# Changing a nanobody against a Nitrospirota nucleotidase

The target was a nucleotidase from a Nitrospirota bacterium, possibly just one domain of it, and the binder was a 119-residue nanobody.

Target sequence: MNRTVSKAKRILGVDIDNVLAESDACLRTMIRQRFQIALDEKDITQYDYGAYGVTEEQLVEVFNLFNTDTCRTLKLIAGAKAALSRLTARYEIALVTSRNPASKESTEYWLKKKSLPYDQLHFNDEKHALGIPYYAFVEDRHEHAHRIASTGATVYLMTRPWNAMPLAHPNVHRVASWKEILRHLL

Starting nanobody: QVQLQESGGGLVQAGGSLRLSCAASGIILSDNAIAWYRQTPGKQRERIAIIYSTGEIKYVDSVKGRFTISRDDAKNTMYLQMNSLIPEDTAVYYCNLLKILDFNYEYFWGRGTQVTVSS

Computed backbone of the complex, before any changes:
Amino acid sequence: MNRTVSKAKRILGVDIDNVLAESDACLRTMIRQRFQIALDEKDITQYDYGAYGVTEEQLVEVFNLFNTDTCRTLKLIAGAKAALSRLTARYEIALVTSRNPASKESTEYWLKKKSLPYDQLHFNDEKHALGIPYYAFVEDRHEHAHRIASTGATVYLMTRPWNAMPLAHPNVHRVASWKEILRHLL
Amino acid sequence: QVQLQESGGGLVQAGGSLRLSCAASGIILSDNAIAWYRQTPGKQRERIAIIYSTGEIKYVDSVKGRFTISRDDAKNTMYLQMNSLIPEDTAVYYCNLLKILDFNYEYFWGRGTQVTVSS
């Protein structure tokens, strides 16, 4: 029996929160419900919730609830599931998240519940330093995008209020949707 | 690797001034909330000044009008200008950064610098 030698698939790195999951909306809802602090998406221009009147203690409380429970019920970002389903035929999908590793069980539960295809799952804020040869990466955070792009990868930065500052790296490209990302990757 | 390095502490006479610096490497200060804390023996650390990523600044009452926090984005350095110092300002001063991740967070602290105000 002859085995066909196949070309190794290029690796696509993908963030979870605000790329696959409506995580900012969830966080704002949790903060409103628990502390009566109303935040609009347009006002979240940095990941610095103290600037919006949310204390560190309040933020830690909602993070703990998210990591143990609420992340299991996140809504999908529009087009994310359909896009991953098409991309997995052509790319090896590495999910890379800066979530607390304590959320691993809940994160895996959500991925299974939503039937999201992937090949690898990594919990690490230093996404650029994992030794993974990303062909491309999909991100929503400016700092991660810049650091990943500095390794030579193309980064598709989903446009969000918290990443509206000017881009400083030629390999970082703004995209508005998964439909736009697919036009680049398929 | 994120590192925060304070400098500029020392001994000063009451009524005098000092300028503390906190140089950062491995992280961009302007993307994060950054703060000065101080600690006297037997007390918990107290945040005395903060500059948010938006540029908004807050002080505790005991230092308002005397201390000024600032940030030089090009040098990736935070400062604390301390004027009209009093013996009660004697403490170890720490720079601090709270990095918010995806439903996670990480604290970074400098080693601290001693400020001693003599009467």

The site combined polar target loops (D15, D17, S98, D125, R141) with helices bearing hydrophobic L27, L59, V60, F63 and F66 and acidic E56 and E57. The nanobody's CDR3 made most of the starting contacts, while CDR2 lay beside target D48. Numbering is sequential along each chain, with no antibody scheme applied.

All structures and shifts in binding here were computed, and none was checked by experiment. Each step was compared with the working design, meaning the best one so far.

## Step 1: A33Y + S53H + Y107T

With A33Y + S53H + Y107T, predicted binding was far weaker. Binder S53 in CDR2 had hydrogen-bonded to target D48, Y107 in CDR3 had done so to target E56, and A33 in CDR1 had only grazed D48. Crowding near D48 or lost hydrogen bonds could be responsible, but no reliable pose emerged to tell them apart.

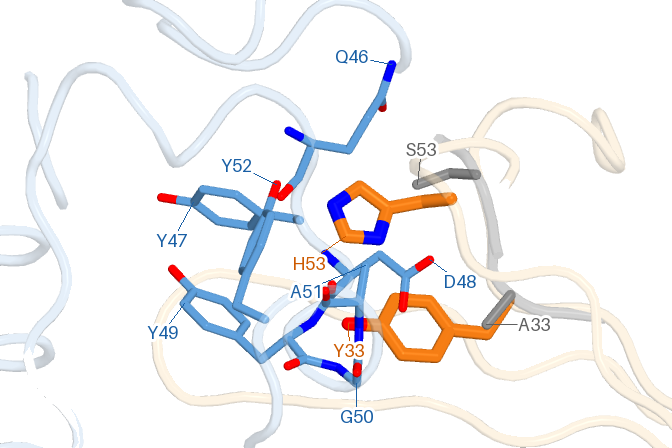
S53H and A33Y overlaid on the earlier pose near target Q46 and D48, with old side chains gray, new ones orange and target residues blue. Here and below, any dashes link polar atoms that lie close in one sampled model; the text counts only contacts that most of the models share.

## Step 2: Y52F + K99R + Y105F

Y52F + K99R + Y105F scored below the working design. Without its hydroxyl, binder F52 no longer touched target D48. Binder R99 kept the lysine's salt bridges to target D125 and E143 but came near positive R141 as well as R147. Binder F105 reached target L59, while I100 lost it. Charge repulsion or the rearranged packing may have been the cost.

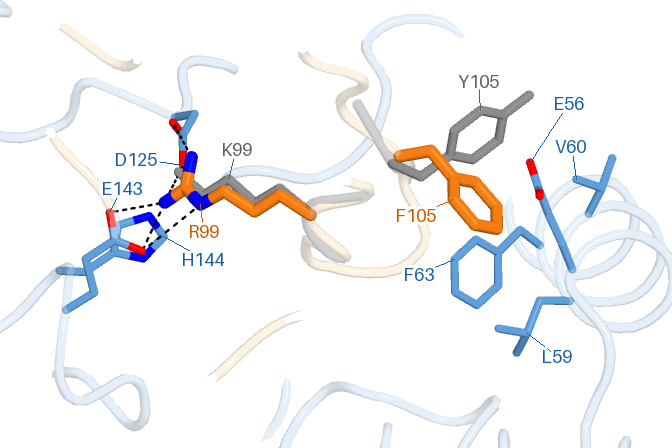
K99R and Y105F with target L59, V60, F63, D125 and E143.

## Step 3: I100D

I100D made a much poorer predicted binder, with no dependable pose. Binder I100 in CDR3 had rested against target Y47, Y49, L59 and F63. Aspartate there would probably have to shed its water with nothing to balance its charge.

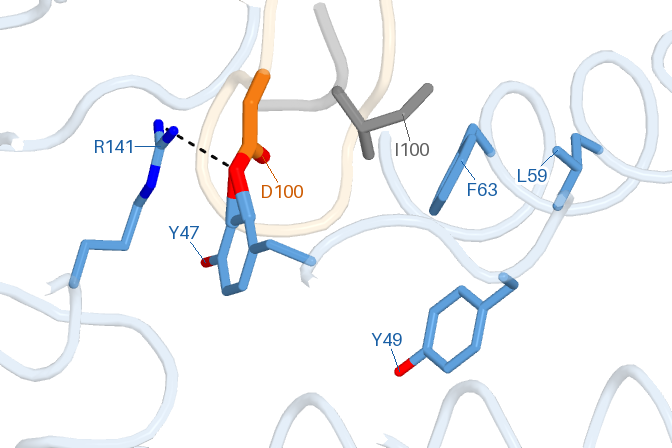
I100D beside target Y47, Y49, L59 and F63.

## Step 4: S53H + Y105Q + Y107I

Predicted binding was weaker for S53H + Y105Q + Y107I. The pose moved, and binder H53 leaned on target Q46 and Y47 without the serine's hydrogen bonds to D48. Binder Q105 kept target F63 but lost V60, and I107 touched target E56 with no hydroxyl to bond to it. A new salt bridge from binder D31 to target R147 apparently did not compensate.

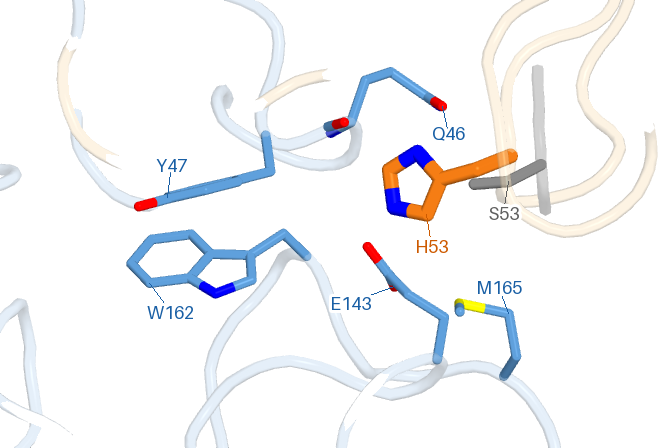
S53H near target Q46 and Y47, with the old binder overlaid on the new pose.

## Step 5: D31I + Y52V + F103W

D31I + Y52V + F103W scored about level with the working design, which stayed as it was. Binder W103 retained the phenylalanine's contacts with target D17, S23, L27, F63 and F66 and added D24, so a larger ring seemed to fit. Binder I31 and V52 made little contact. The pose shifted, and binder S53 traded target D48 for E56, so gains and losses may have cancelled.

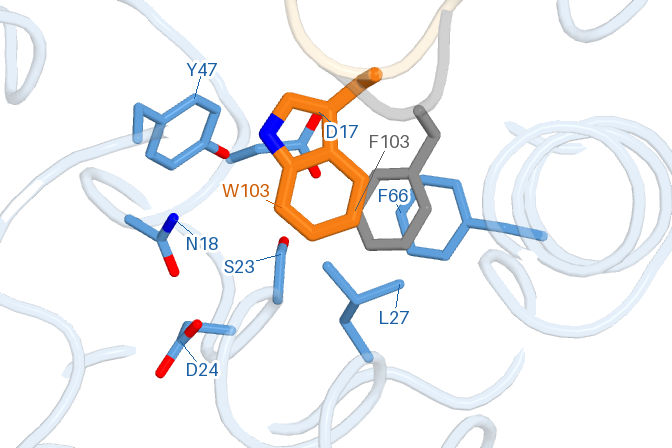
F103W among target D17, S23, D24, L27 and F66.

## Step 6: A33L + T54P + Y105D

A33L + T54P + Y105D scored far below the working design and could not be placed with confidence. Binder A33 and T54 had been at the fringe, whereas Y105 had covered target V60 and F63. A carboxylate suits that greasy surface poorly, though the proline could also have distorted CDR2.

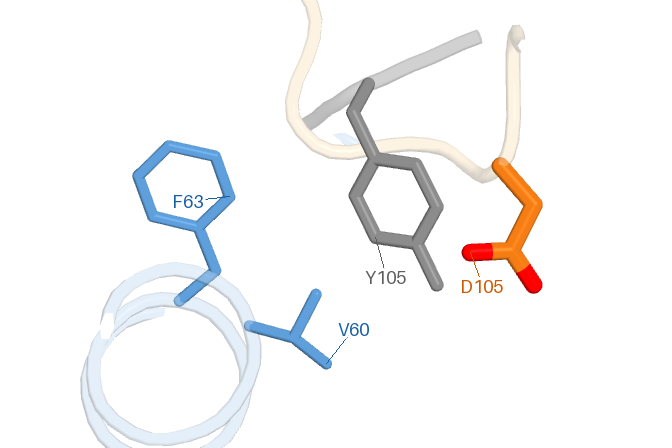
Y105D overlaid on the earlier pose beside target V60 and F63.

## Step 7: N32F + F103W + Y105G

For N32F + F103W + Y105G, predicted binding was much weaker, and the pose was uncertain. Tryptophan at binder position 103 had been accommodated in step 5, so suspicion fell on the other changes. Glycine removed the ring covering target V60 and F63, and phenylalanine added bulk where binder N32 had brushed target D48.

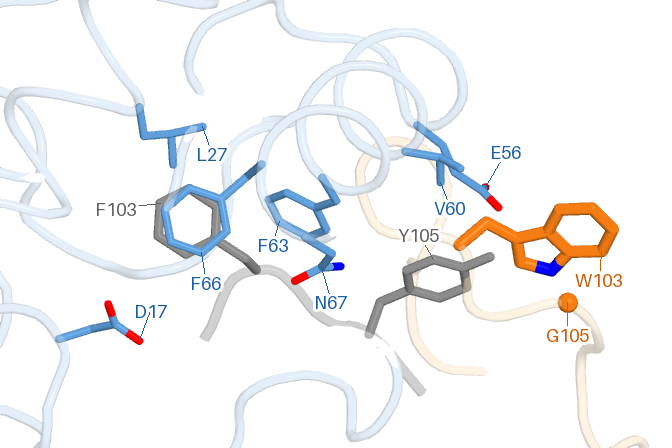
F103W and Y105G overlaid on the earlier pose near target L27, V60, F63 and F66.

## Step 8: L101Q

The L101Q variant was a poorer predicted binder. Binder L101 in CDR3 had simply rested on target D125, while glutamine hydrogen-bonded to D125, E143 and H144. However, binder K99 lost its salt bridge to target E143, and I100 lost target Y47. The new bonds may have come at the expense of existing interactions.

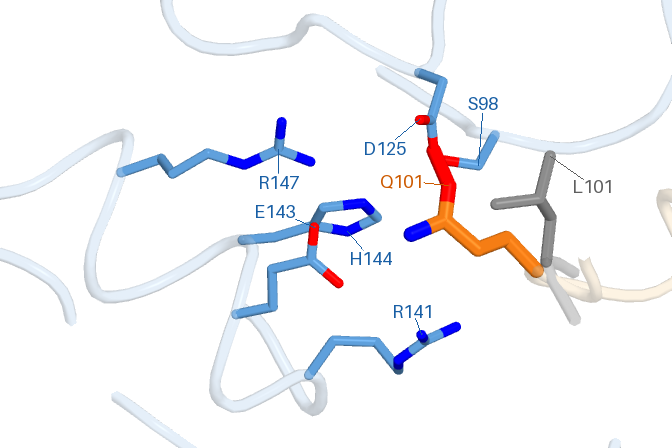
L101Q with target D125, R141, E143 and H144.

## Step 9: L29I + D102R + F103Y

L29I + D102R + F103Y scored above the working design and replaced it. Binder Y103 stayed against target D17, S23, L27 and F66, lost F63, and gained a hydrogen bond to N18. Binder R102 gave up the aspartate's salt bridge to target R141 and instead lay against Y47, R141 and W162. I29 in CDR1, like the leucine, made no lasting contact.

The pose also shifted, bringing binder A33 onto target E56 and framework R47 into a salt bridge with target E57. This step alone could not show which change helped.

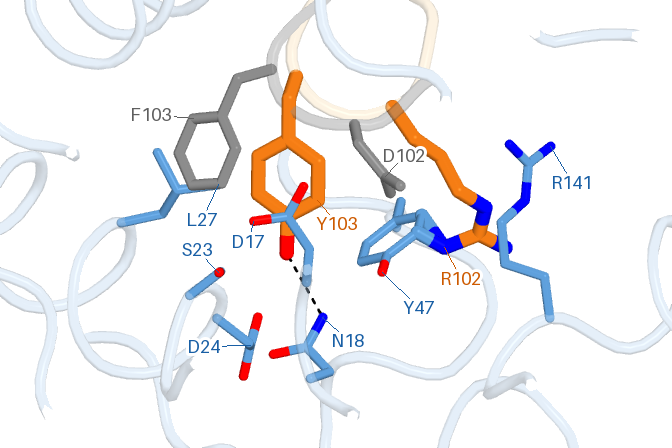
F103Y and D102R with target D17, N18, L27, Y47 and R141.

## Step 10: I100V

I100V left predicted binding essentially unchanged and was not kept. Binder V100 touched target E56, L59 and F63, just as isoleucine did in the shifted pose. Alongside step 3, this suggested that hydrophobic character mattered more here than one methylene group.

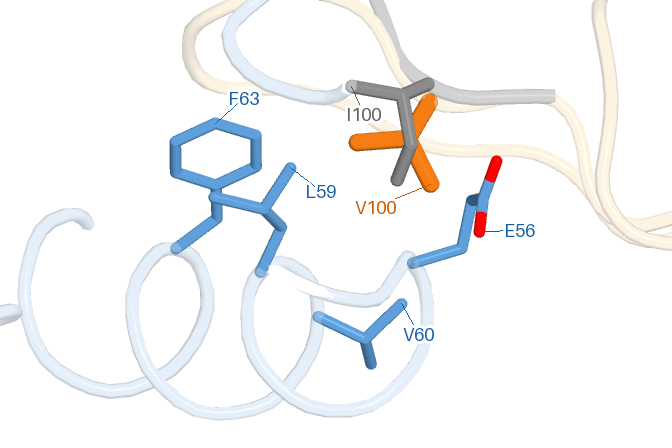
I100V beside target E56, L59 and F63.

## Step 11: N32S + L98Q + Y103L

N32S + L98Q + Y103L gave a far poorer predicted binder with no trustworthy pose. Binder L98 had lain on target E56, E57 and V60, and glutamine made that contact polar. Leucine at binder position 103 removed both the ring and the hydroxyl near target N18. Either seemed a likelier cause than changing peripheral N32.

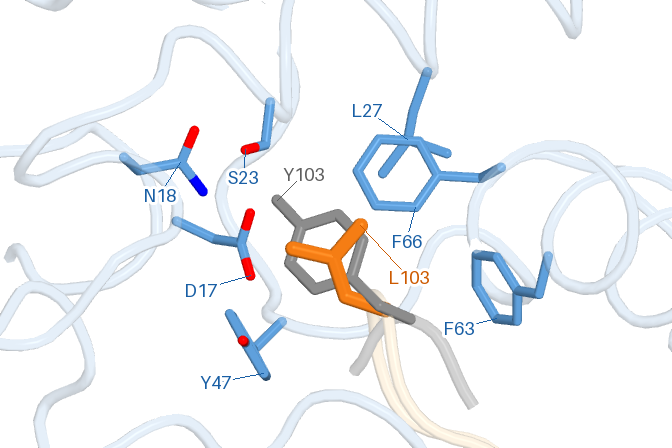
Y103L among target D17, N18, L27 and F66.

## Step 12: I100L + R102P + Y105L

Predicted binding fell sharply with I100L + R102P + Y105L, and no clear pose was found. Binder I100 had contacted target L59 and F63, R102 had contacted Y47, R141 and W162, and Y105 had covered V60 and F63 while hydrogen-bonding to N64. Proline may have bent CDR3, or the leucines may have fitted badly.

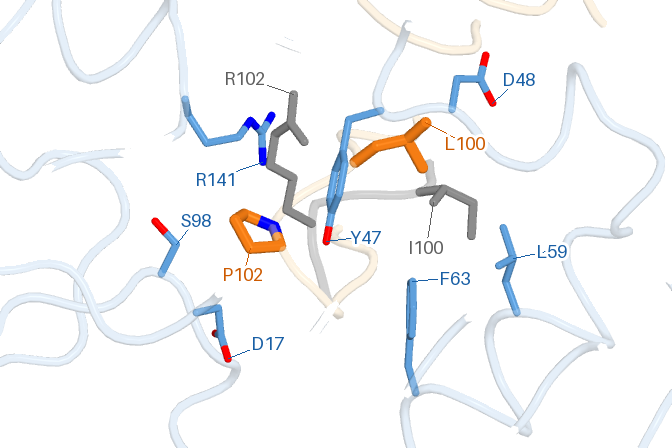
R102P and I100L near target Y47, L59, F63 and R141.

## Step 13: Y103H

Y103H scored below the working design. Binder H103 kept the backbone hydrogen bond to target N67 and the contact with D17, but lost S23, L27, F66 and the bond to N18. The smaller, more polar ring apparently underfilled the pocket.

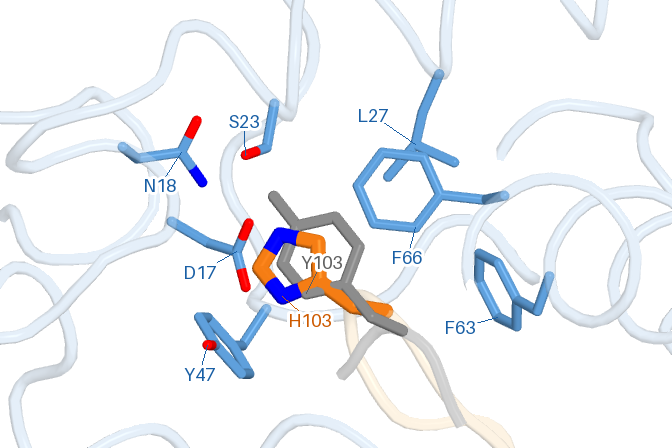
Y103H with target D17, N18, S23, L27 and F66.

## Step 14: Y103D

With Y103D, predicted binding was far weaker. Binder D103 still touched target F66 and held N67 through its backbone, but lost N18, S23 and L27 and placed a negative charge near D17. Repulsion on top of lost packing would explain why it fared worse than histidine.

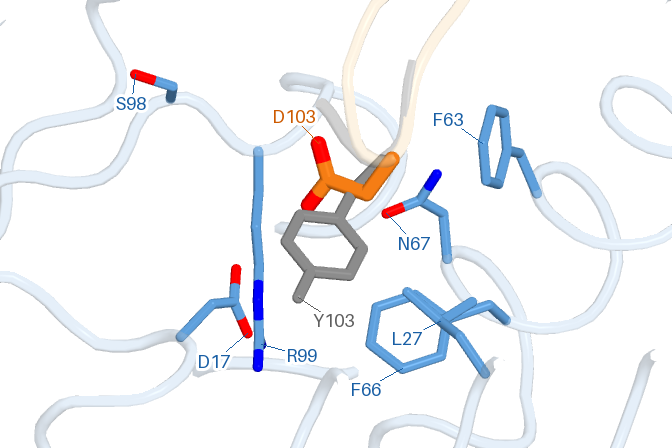
Y103D with target D17, L27, F66 and N67.

## Step 15: R102D

R102D made a better predicted binder and became the working design. Binder R102 had lain against target Y47, W162 and the similarly charged R141. The restored aspartate formed a salt bridge with R141 and sat against S98 and H144, which apparently outweighed having acidic D15 and D140 nearby. The gain in step 9 therefore probably came despite the arginine.

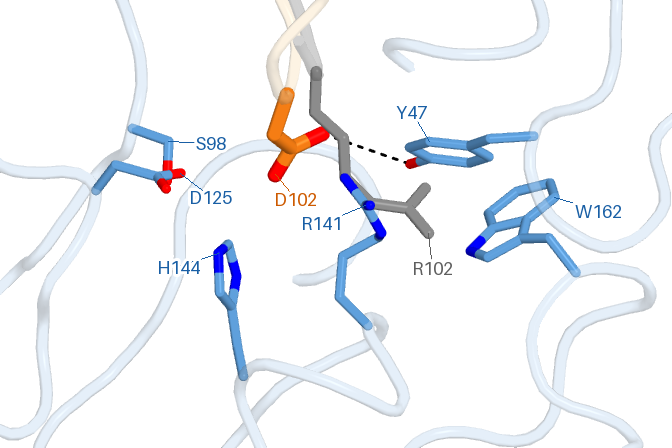
R102D with target Y47, S98, R141, H144 and W162.

## What the predictions favored

The best design overall came from step 15 and scored far above the start, with a confidently predicted interface. It differed only by L29I + F103Y. The tyrosine's contacts made it the likelier contributor, although the two changes were never separated.

Final nanobody: QVQLQESGGGLVQAGGSLRLSCAASGIIISDNAIAWYRQTPGKQRERIAIIYSTGEIKYVDSVKGRFTISRDDAKNTMYLQMNSLIPEDTAVYYCNLLKILDYNYEYFWGRGTQVTVSS

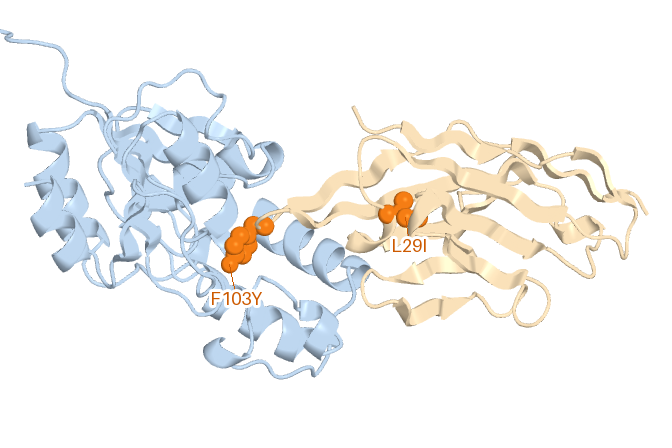
The final complex, with the target pale blue, the binder pale orange and side chains that differ from the start as orange spheres.

CDR3 carried the core of the interface. The predictions favored a large aromatic at binder position 103, with tyrosine filling the pocket at target L27, F63 and F66 and hydrogen-bonding to N18 and the D24 backbone. They preferred aspartate to arginine at binder 102, opposite target R141, and accepted isoleucine or valine at binder 100, against target L59.

Binder Y105 covered target V60 and F63 and bonded to N64. Every variant replacing it scored lower, though always with other changes present. At the edge, binder L98, Y52, S53 and framework R47 engaged target E56 and E57 through packing, hydrogen bonds and a salt bridge.

The predictions argued against aspartate at binder 100 or 103, histidine at 103 and glutamine at 101. Overall, they favored keeping the hydrophobic helix surfaces covered and adding polar groups only where these found a partner without displacing existing contacts.